# A nanobody against the toxin YoeB

The target is the bacterial toxin YoeB: MAEKVSKIHYTSHYLKGYAKLPKRIQGKQDKKEQWFRANPFDIRLETHNLQGNLKGFYAYSITRTHRALFRFITPNEVIFYDIGTHSVYK

The starting nanobody, numbered sequentially along its chain like the target: QVQLQESGGGLVQAGGSLRLSCAASGSTFILISGGWYRQAPGKEREFVAAISRGGSTTYADSVKGRFTISRDNAKNTVYLQMNSLKPEDTAVYYCAVVVRGETFQFYWGQGTQVTVSS

In silico complex, binder last:
Amino acid sequence: MAEKVSKIHYTSHYLKGYAKLPKRIQGKQDKKEQWFRANPFDIRLETHNLQGNLKGFYAYSITRTHRALFRFITPNEVIFYDIGTHSVYK
Amino acid sequence: QVQLQESGGGLVQAGGSLRLSCAASGSTFILISGGWYRQAPGKEREFVAAISRGGSTTYADSVKGRFTISRDNAKNTVYLQMNSLKPEDTAVYYCAVVVRGETFQFYWGQGTQVTVSS
């Protein structure tokens, strides 16, 4: 089986970003997180590494405009740092 | 960089079959995940099928039982076997992959037309 994620840590910045999202987007993120836990590289997530000042970070797509930003601590454990629109790439 | 080459599209009568291929090539990499999406004129691109590194598959409800996704790791190729085709399956089909080279990268294919006539 592909690697699954057994533990997700959330930064306070992520939690604040999540709370600000429209309810519709929060719902989409909740579904995407289920897919992410089963396989962080599920093609529906469009998971990829970031470049430049975010080298070492990953993002996946929640919608056309919204992303979740994370890093692996281990192959099965991650930290979610931010969620929102393209501003997560700052 | 990785390039995707889709093939196998075309015109087919309802009830017929087609097999789409998506070959990934380029610098040294591992094919992590693959999938297919489709987009009919005037509609949003929709998920069709996905396959994980370990071979686990997921399908859209509209294609379950008719479509089969598979992969050949030696050829870095993802396949979509489409059986019992219906006019509603008419769309441009796009391959999508996640690969690992130096980093993980996501790529879309260019798309291949599938047309199912009545």
């Amino acid at each position: 089986m592909a690697e699954k994620v057994s533990k997700i840590h959330y930064t306070s910045h992520y939690l604040k970003g999540y709370a600000k999202l429209p309810k519709r987007i929060q719902g989409k993120q909740d579904k995407k997180e289920q897919w992410f836990r089963a396989n962080p590289f599920d093609i529906r997530l469009e998971t990829h590494n970031l470049q430049g000042n975010l080298k070492g970070f990953y993002a996946y797509s929640i919608t056309r405009t919204h992303r979740a930003l994370f890093r692996f601590i281990t192959p099965n454990e991650v930290i979610f740092y931010d969620i929102g629109t393209h501003s997560v790439y700052k | 960089q990785v390039q995707l080459q889709e093939s196998g599209g075309g015109l087919v009568q309802a009830g017929g079959s087609l097999r789409l291929s998506c070959a990934a090539s380029g610098s040294t990499f591992i094919l992590i995940s693959g999938g297919w999406y489709r987009q009919a004129p005037g509609k949003e691109r929709e998920f069709v099928a996905a396959i994980s590194r370990g071979g686990s598959t997921t399908y859209a409800d509209s294609v379950k039982g008719r479509f089969t996704i598979s992969r050949d790791n030696a050829k870095n190729t993802v396949y979509l076997q489409m059986n019992s085709l219906k006019p509603e399956d008419t769309a441009v089909y796009y391959c999508a992959v996640v690969v690992r080279g130096e980093t993980f990268q996501f790529y879309w294919g260019q798309g291949t037309q599938v047309t199912v006539s009545s």

Every structure and effect described here comes from computational prediction, and none has been measured.

## The CDR loops and the target's F41 to N49 stretch

The first step combines I32L in CDR1 with F106P in CDR3. In the starting nanobody, I32 rests on the target's F41, and F106 on its I43 and E46. The variant scores far below the start and cannot be placed reliably on the toxin. Proline removes a broad ring and constrains the backbone, a plausible cause, though the leucine may contribute.

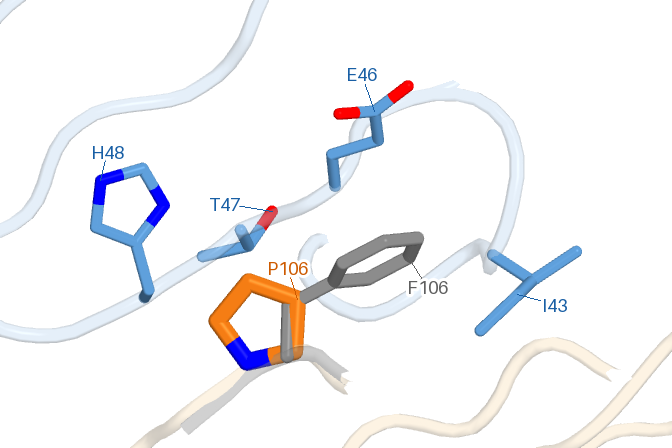
F106P overlaid on the starting pose near target I43, E46, T47 and H48, with the old side chain gray, the new one orange and the target's residues blue. Each close-up shows one of several predicted models, with close polar atoms joined by dashes; only those that persist from model to model count as bonds in the text.

Next comes T58D in CDR2, where the threonine only grazes the target's R44. Predicted affinity rises, and this design becomes the parent, the running best on which later mutations are made. The aspartate lies against R44 and forms a salt bridge with it. That charge pairing probably outweighs the packing lost between the nanobody's A50 and target I43.

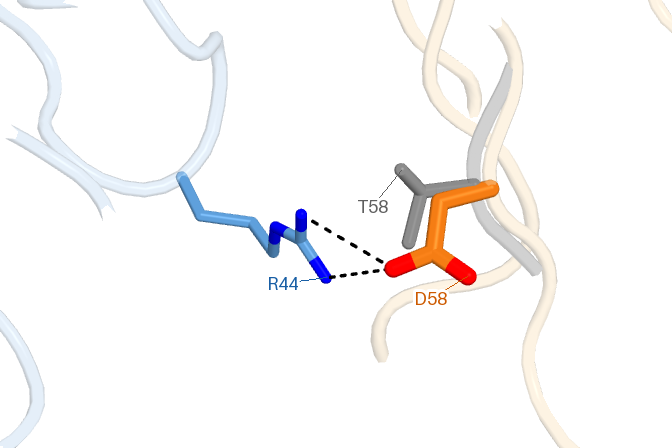
T58D beside the target's R44.

F104V and Q105P change neighbours in CDR3. F104 sits against target F41 and Y58 while its backbone hydrogen-bonds to N49, and Q105 brushes N49 and Q51. The result is a large predicted loss, with no dependable pose. Proline has no amide hydrogen and little backbone freedom, so it could disturb the pairing next door, but this step alone cannot separate the two mutations.

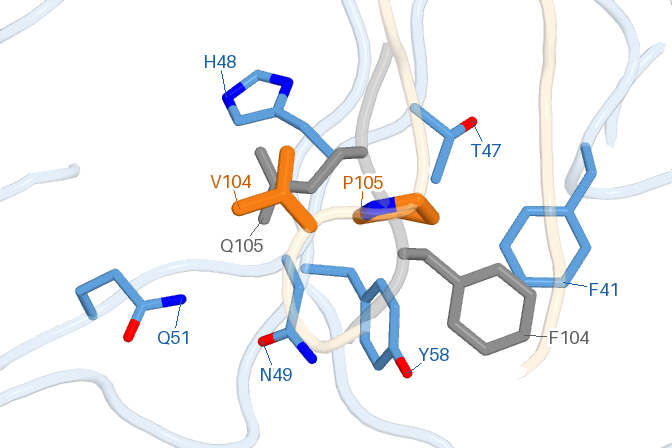
F104V and Q105P with target F41, T47, H48, N49, Q51 and Y58.

F104V now appears with E102R, at a CDR3 position that has no stable contact with the toxin. The pair scores far above the parent, and both are carried forward. V104 keeps the phenylalanine's contacts with target F41, Y58 and N49, and R102 still finds no steady partner, so the contacts do not explain the gain. Valine's preference for an extended backbone might help, as might the charge reversal. Either way, proline becomes the likelier culprit in the previous step.

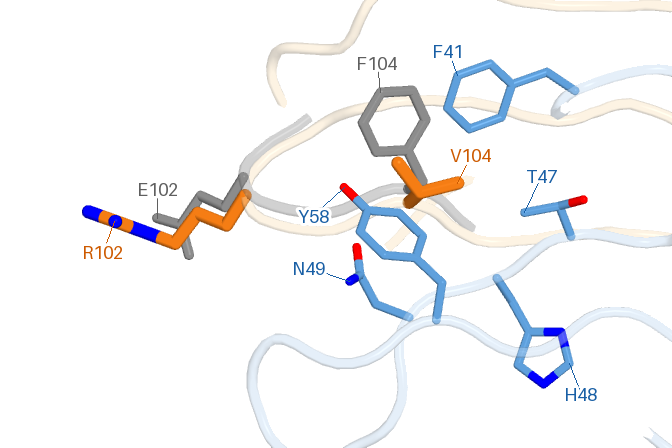
F104V and E102R with target F41, T47, H48, N49 and Y58.

## Around the target's N39, F41 and I43

S52Y and A96V enlarge a CDR2 serine that skims target N39 and a CDR3 alanine that lies on I43. Together they are predicted to impair binding. Yet Y52 leans on and hydrogen-bonds to target D42, V96 stays on I43, and the nanobody's F47 and A50 also reach I43. The added bulk may fit less comfortably, but the contacts show no clear cause.

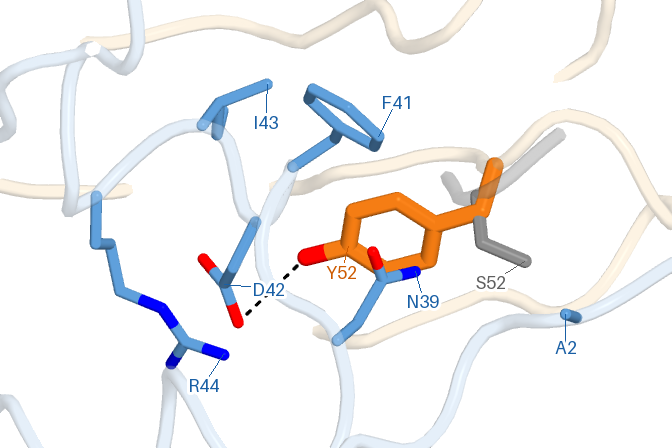
S52Y with target A2, N39, F41, D42, I43 and R44.

S33I replaces a CDR1 serine that hydrogen-bonds to the backbone of target F41, and R53D changes a CDR2 arginine that just reaches target M1. Predicted affinity falls steeply, and no convincing complex emerges. Isoleucine has no hydroxyl to offer that backbone, which is a reasonable suspicion, although the charge reversal could matter too.

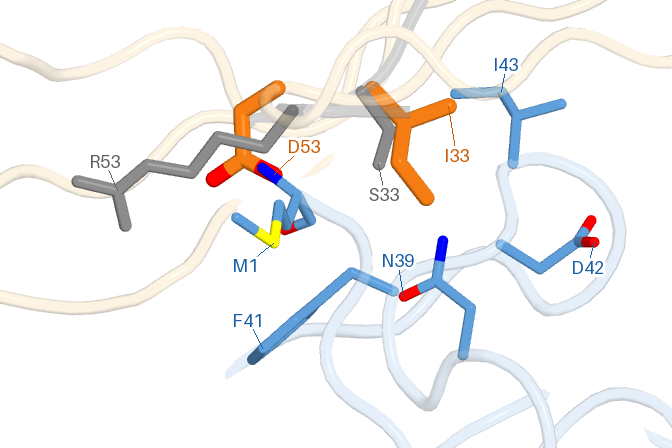
S33I and R53D overlaid on the parent's pose, with target M1, N39, F41, D42 and I43.

G35K and A50V alter two small nanobody residues, each in marginal contact with target I43. This design scores far below the parent, and its position on the toxin is uncertain. Both mutations add volume where there may be little room, and lysine also brings a charge toward a hydrophobic side chain.

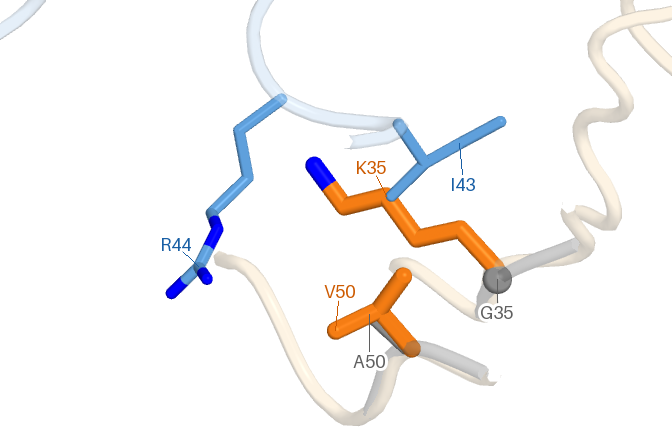
G35K and A50V overlaid on the parent's pose, with target I43 and R44.

G35D changes the same glycine beside I43, this time with T103I, whose threonine rests on target N49. The predicted loss is large, again without a trustworthy pose. Variants with either charge at position 35 thus fare badly, which would fit a tight, nonpolar site, though neither substitution is tested alone.

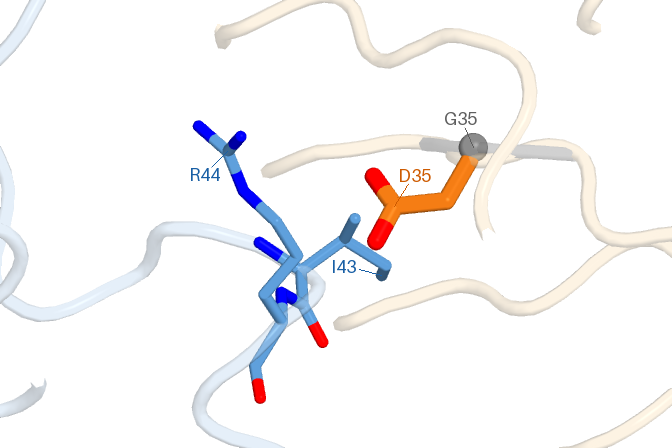
G35D overlaid on the parent's pose, with target I43 and R44.

R53L, on its own, replaces the arginine that skirts target M1. Predicted affinity is essentially unchanged, and the parent stays. Leucine makes only a glancing contact with target E3, so this position looks peripheral. The earlier loss with S33I and R53D therefore probably reflects the isoleucine or the new negative charge, more than the missing arginine.

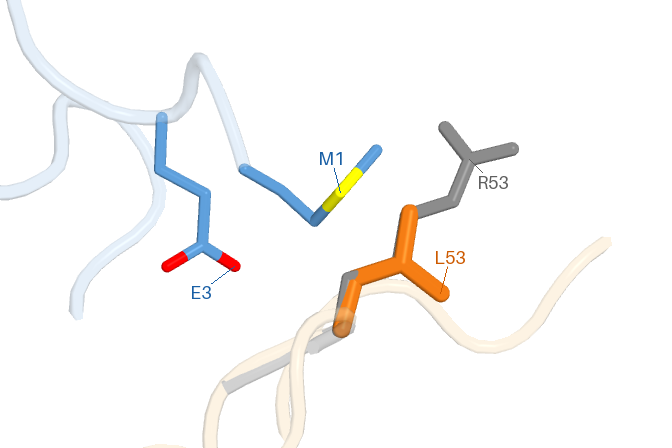
R53L near the target's M1 and E3.

G34F and V97F put aromatic rings at two nanobody positions on the fringe of target I43. The pair is predicted to impair binding severely. Neither ring gains more than a faint contact with I43, although the nanobody's S33 now presses on it. The rings may be straining the nanobody's own packing while offering the toxin little.

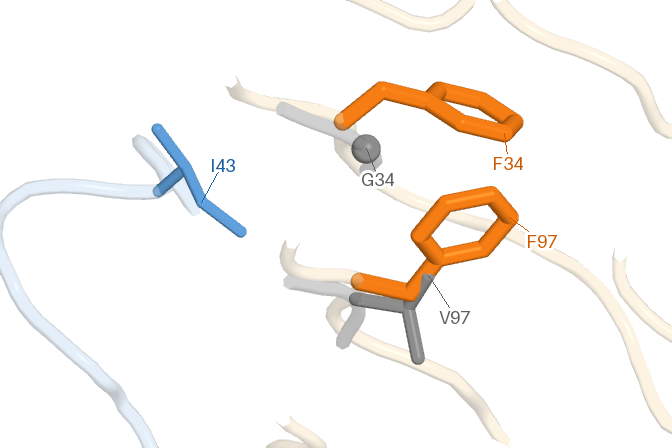
G34F and V97F near the target's I43.

## CDR3 over the target's I43, E46 and T47

A96M and F106H change two CDR3 residues that contact target I43, with F106 also covering E46. The variant scores below the parent. M96 remains on I43, but H106 leaves it for E46 and T47, hydrogen-bonding to the T47 backbone. The nanobody's S33 and S52 pick up target N39, and its Y37 picks up I43, while V104 loses target Y58 and its backbone-to-backbone bond with N49. The new contacts apparently do not make up for that shift in CDR3.

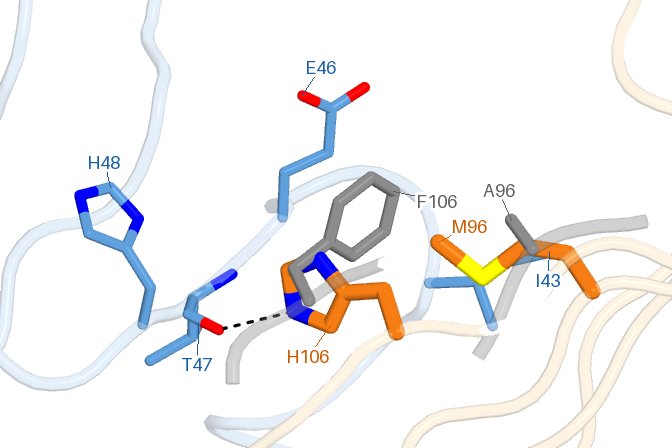
F106H and A96M with target I43, E46, T47 and H48.

T103Q and F106Q put glutamines in place of the threonine on target N49 and the ring on I43 and E46. The design scores level with the parent and is not kept. Q103 hydrogen-bonds to target Q51, and Q106 retains both I43 and E46 while bonding to the I43 backbone. The nanobody's S33 and Y37 gain contacts too, but V104 loses its backbone-to-backbone bond with N49. This looks like an even trade, and suggests that position 106 need not be aromatic.

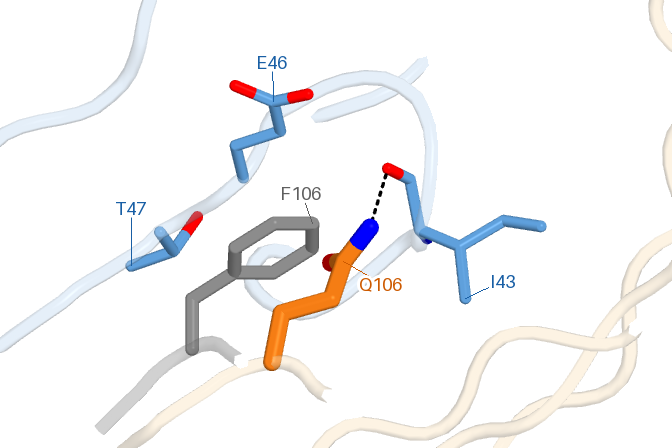
F106Q with target I43, E46 and T47.

A50G trims the CDR2 alanine at the edge of target I43, while F106E replaces the ring over I43 and E46. Predicted affinity drops sharply, and the pose is unreliable. Glutamate resembles glutamine in shape but would set a negative charge against E46. Repulsion is a natural inference, though the glycine could also loosen CDR2.

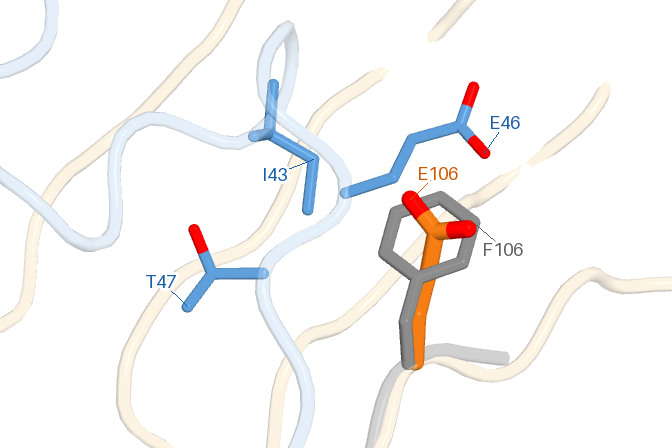
F106E overlaid on the parent's pose, with target I43, E46 and T47.

G34A and V98I each add a single carbon. The nanobody's G34 hardly reaches target I43, and its V98 lightly touches F41, I43 and T47. There is a predicted gain, and this design becomes the parent. I98 now fits against F41, I43, E46 and T47, while A34 remains marginal. Better filling of that largely nonpolar patch is the likely reason, although the alanine's share is unknown.

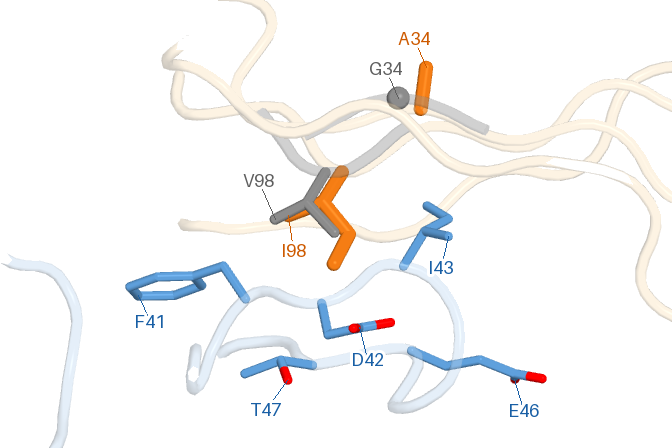
V98I and G34A with target F41, D42, I43, E46 and T47.

## CDR1 and CDR3 around the target's F41

S33N and V104Y approach target F41 from two loops. S33 bonds to its backbone, while V104 lies against F41 and Y58 and pairs with N49. The combination scores far below the parent. Both new residues preserve those interactions, but the nanobody's I32 loses F41 and its I98 loses E46. The larger side chains may be nudging their neighbours off the toxin.

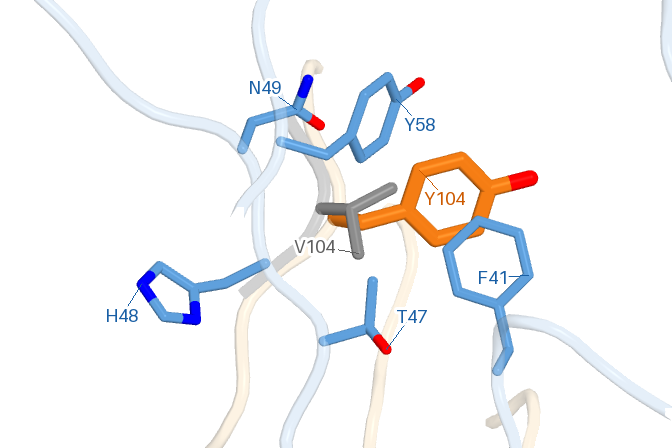
V104Y with target F41, T47, H48, N49 and Y58.

S33R alone exchanges the serine bonded to target F41 for a long, charged side chain. It brings a large predicted loss, and no credible binding pose is found. Arginine can donate hydrogen bonds, but is probably too big to do so this close to the toxin's backbone.

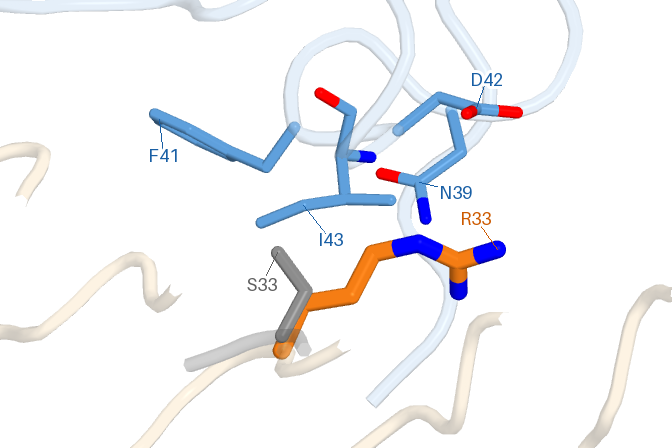
S33R overlaid on the parent's pose, with target N39, F41, D42 and I43.

Q105S and F106T shorten two CDR3 residues, the glutamine grazing target T47, H48 and Q51 and the phenylalanine covering I43 and E46. Predicted affinity falls a long way. S105 has no steady partner, and T106 keeps only E46. The nanobody's I98 loses target T47 and its T103 loses N49, while V104 settles against H48 and N49 and S52 bonds to E3. As with histidine, a residue at 106 that misses I43 accompanies a loss, suggesting that this reach matters.

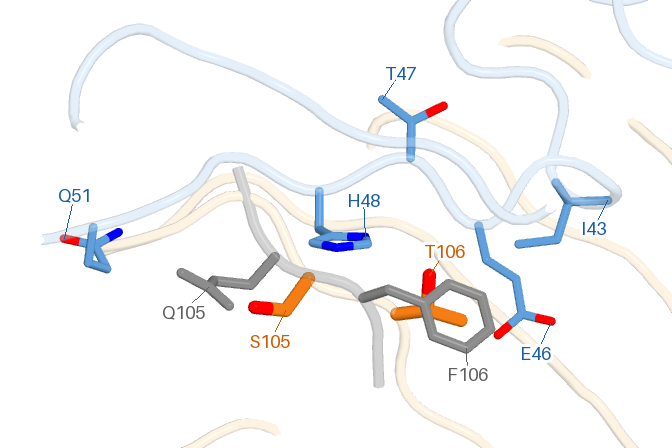
F106T and Q105S with target I43, E46, T47, H48 and Q51.

S33N is then made by itself, replacing the serine that bonds to the backbone of target F41. It scores below the parent. Asparagine keeps the bond and adds packing against F41, but the nanobody's I98 again loses E46, so even modest growth here seems to disturb the fit. The loss is smaller than with V104Y included, implying that the tyrosine carries a cost of its own.

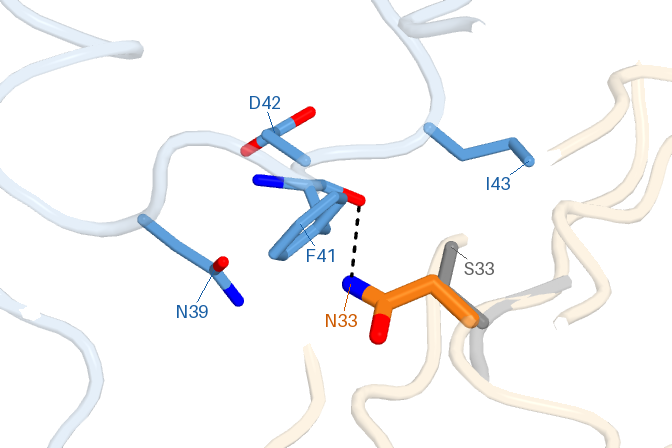
S33N with target N39, F41, D42 and I43.

## The whole interface

The best design carries G34A, T58D, V98I, E102R and F104V. It scores far above the start, and its interface is predicted with confidence.

Its sequence is: QVQLQESGGGLVQAGGSLRLSCAASGSTFILISAGWYRQAPGKEREFVAAISRGGSTDYADSVKGRFTISRDNAKNTVYLQMNSLKPEDTAVYYCAVIVRGRTVQFYWGQGTQVTVSS

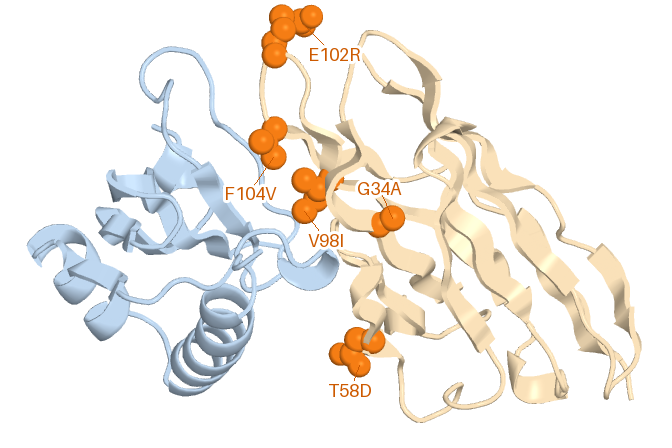
The final complex, with the target pale blue, the nanobody pale orange and the side chains that differ from the start as orange spheres.

The predictions favor a binder that covers YoeB's F41 and I43 with well-fitted nonpolar side chains. Here I32 and V104 meet F41, A96 and F106 meet I43, and I98 spans both. Position 106 seems to need enough reach for target I43 and E46, which phenylalanine supplies, as does glutamine alongside T103Q.

Around that core, the predictions favor an acidic residue at nanobody position 58 to pair with target R44, on which the framework's F47 also rests. They favor serine at 33 for the bond to the F41 backbone, and a CDR3 backbone able to pair with target N49, with T103 alongside. Valine at 104 and arginine at 102 are favored as a pair.

Larger residues at nanobody position 33 are disfavored, and tyrosine at 104 appears to be. On the weaker evidence of paired mutations, the predictions also argue against proline at 105 or 106, a negative charge facing target E46, charges at 35, and extra bulk such as rings at 34 and 97 or larger side chains at 50 and 96.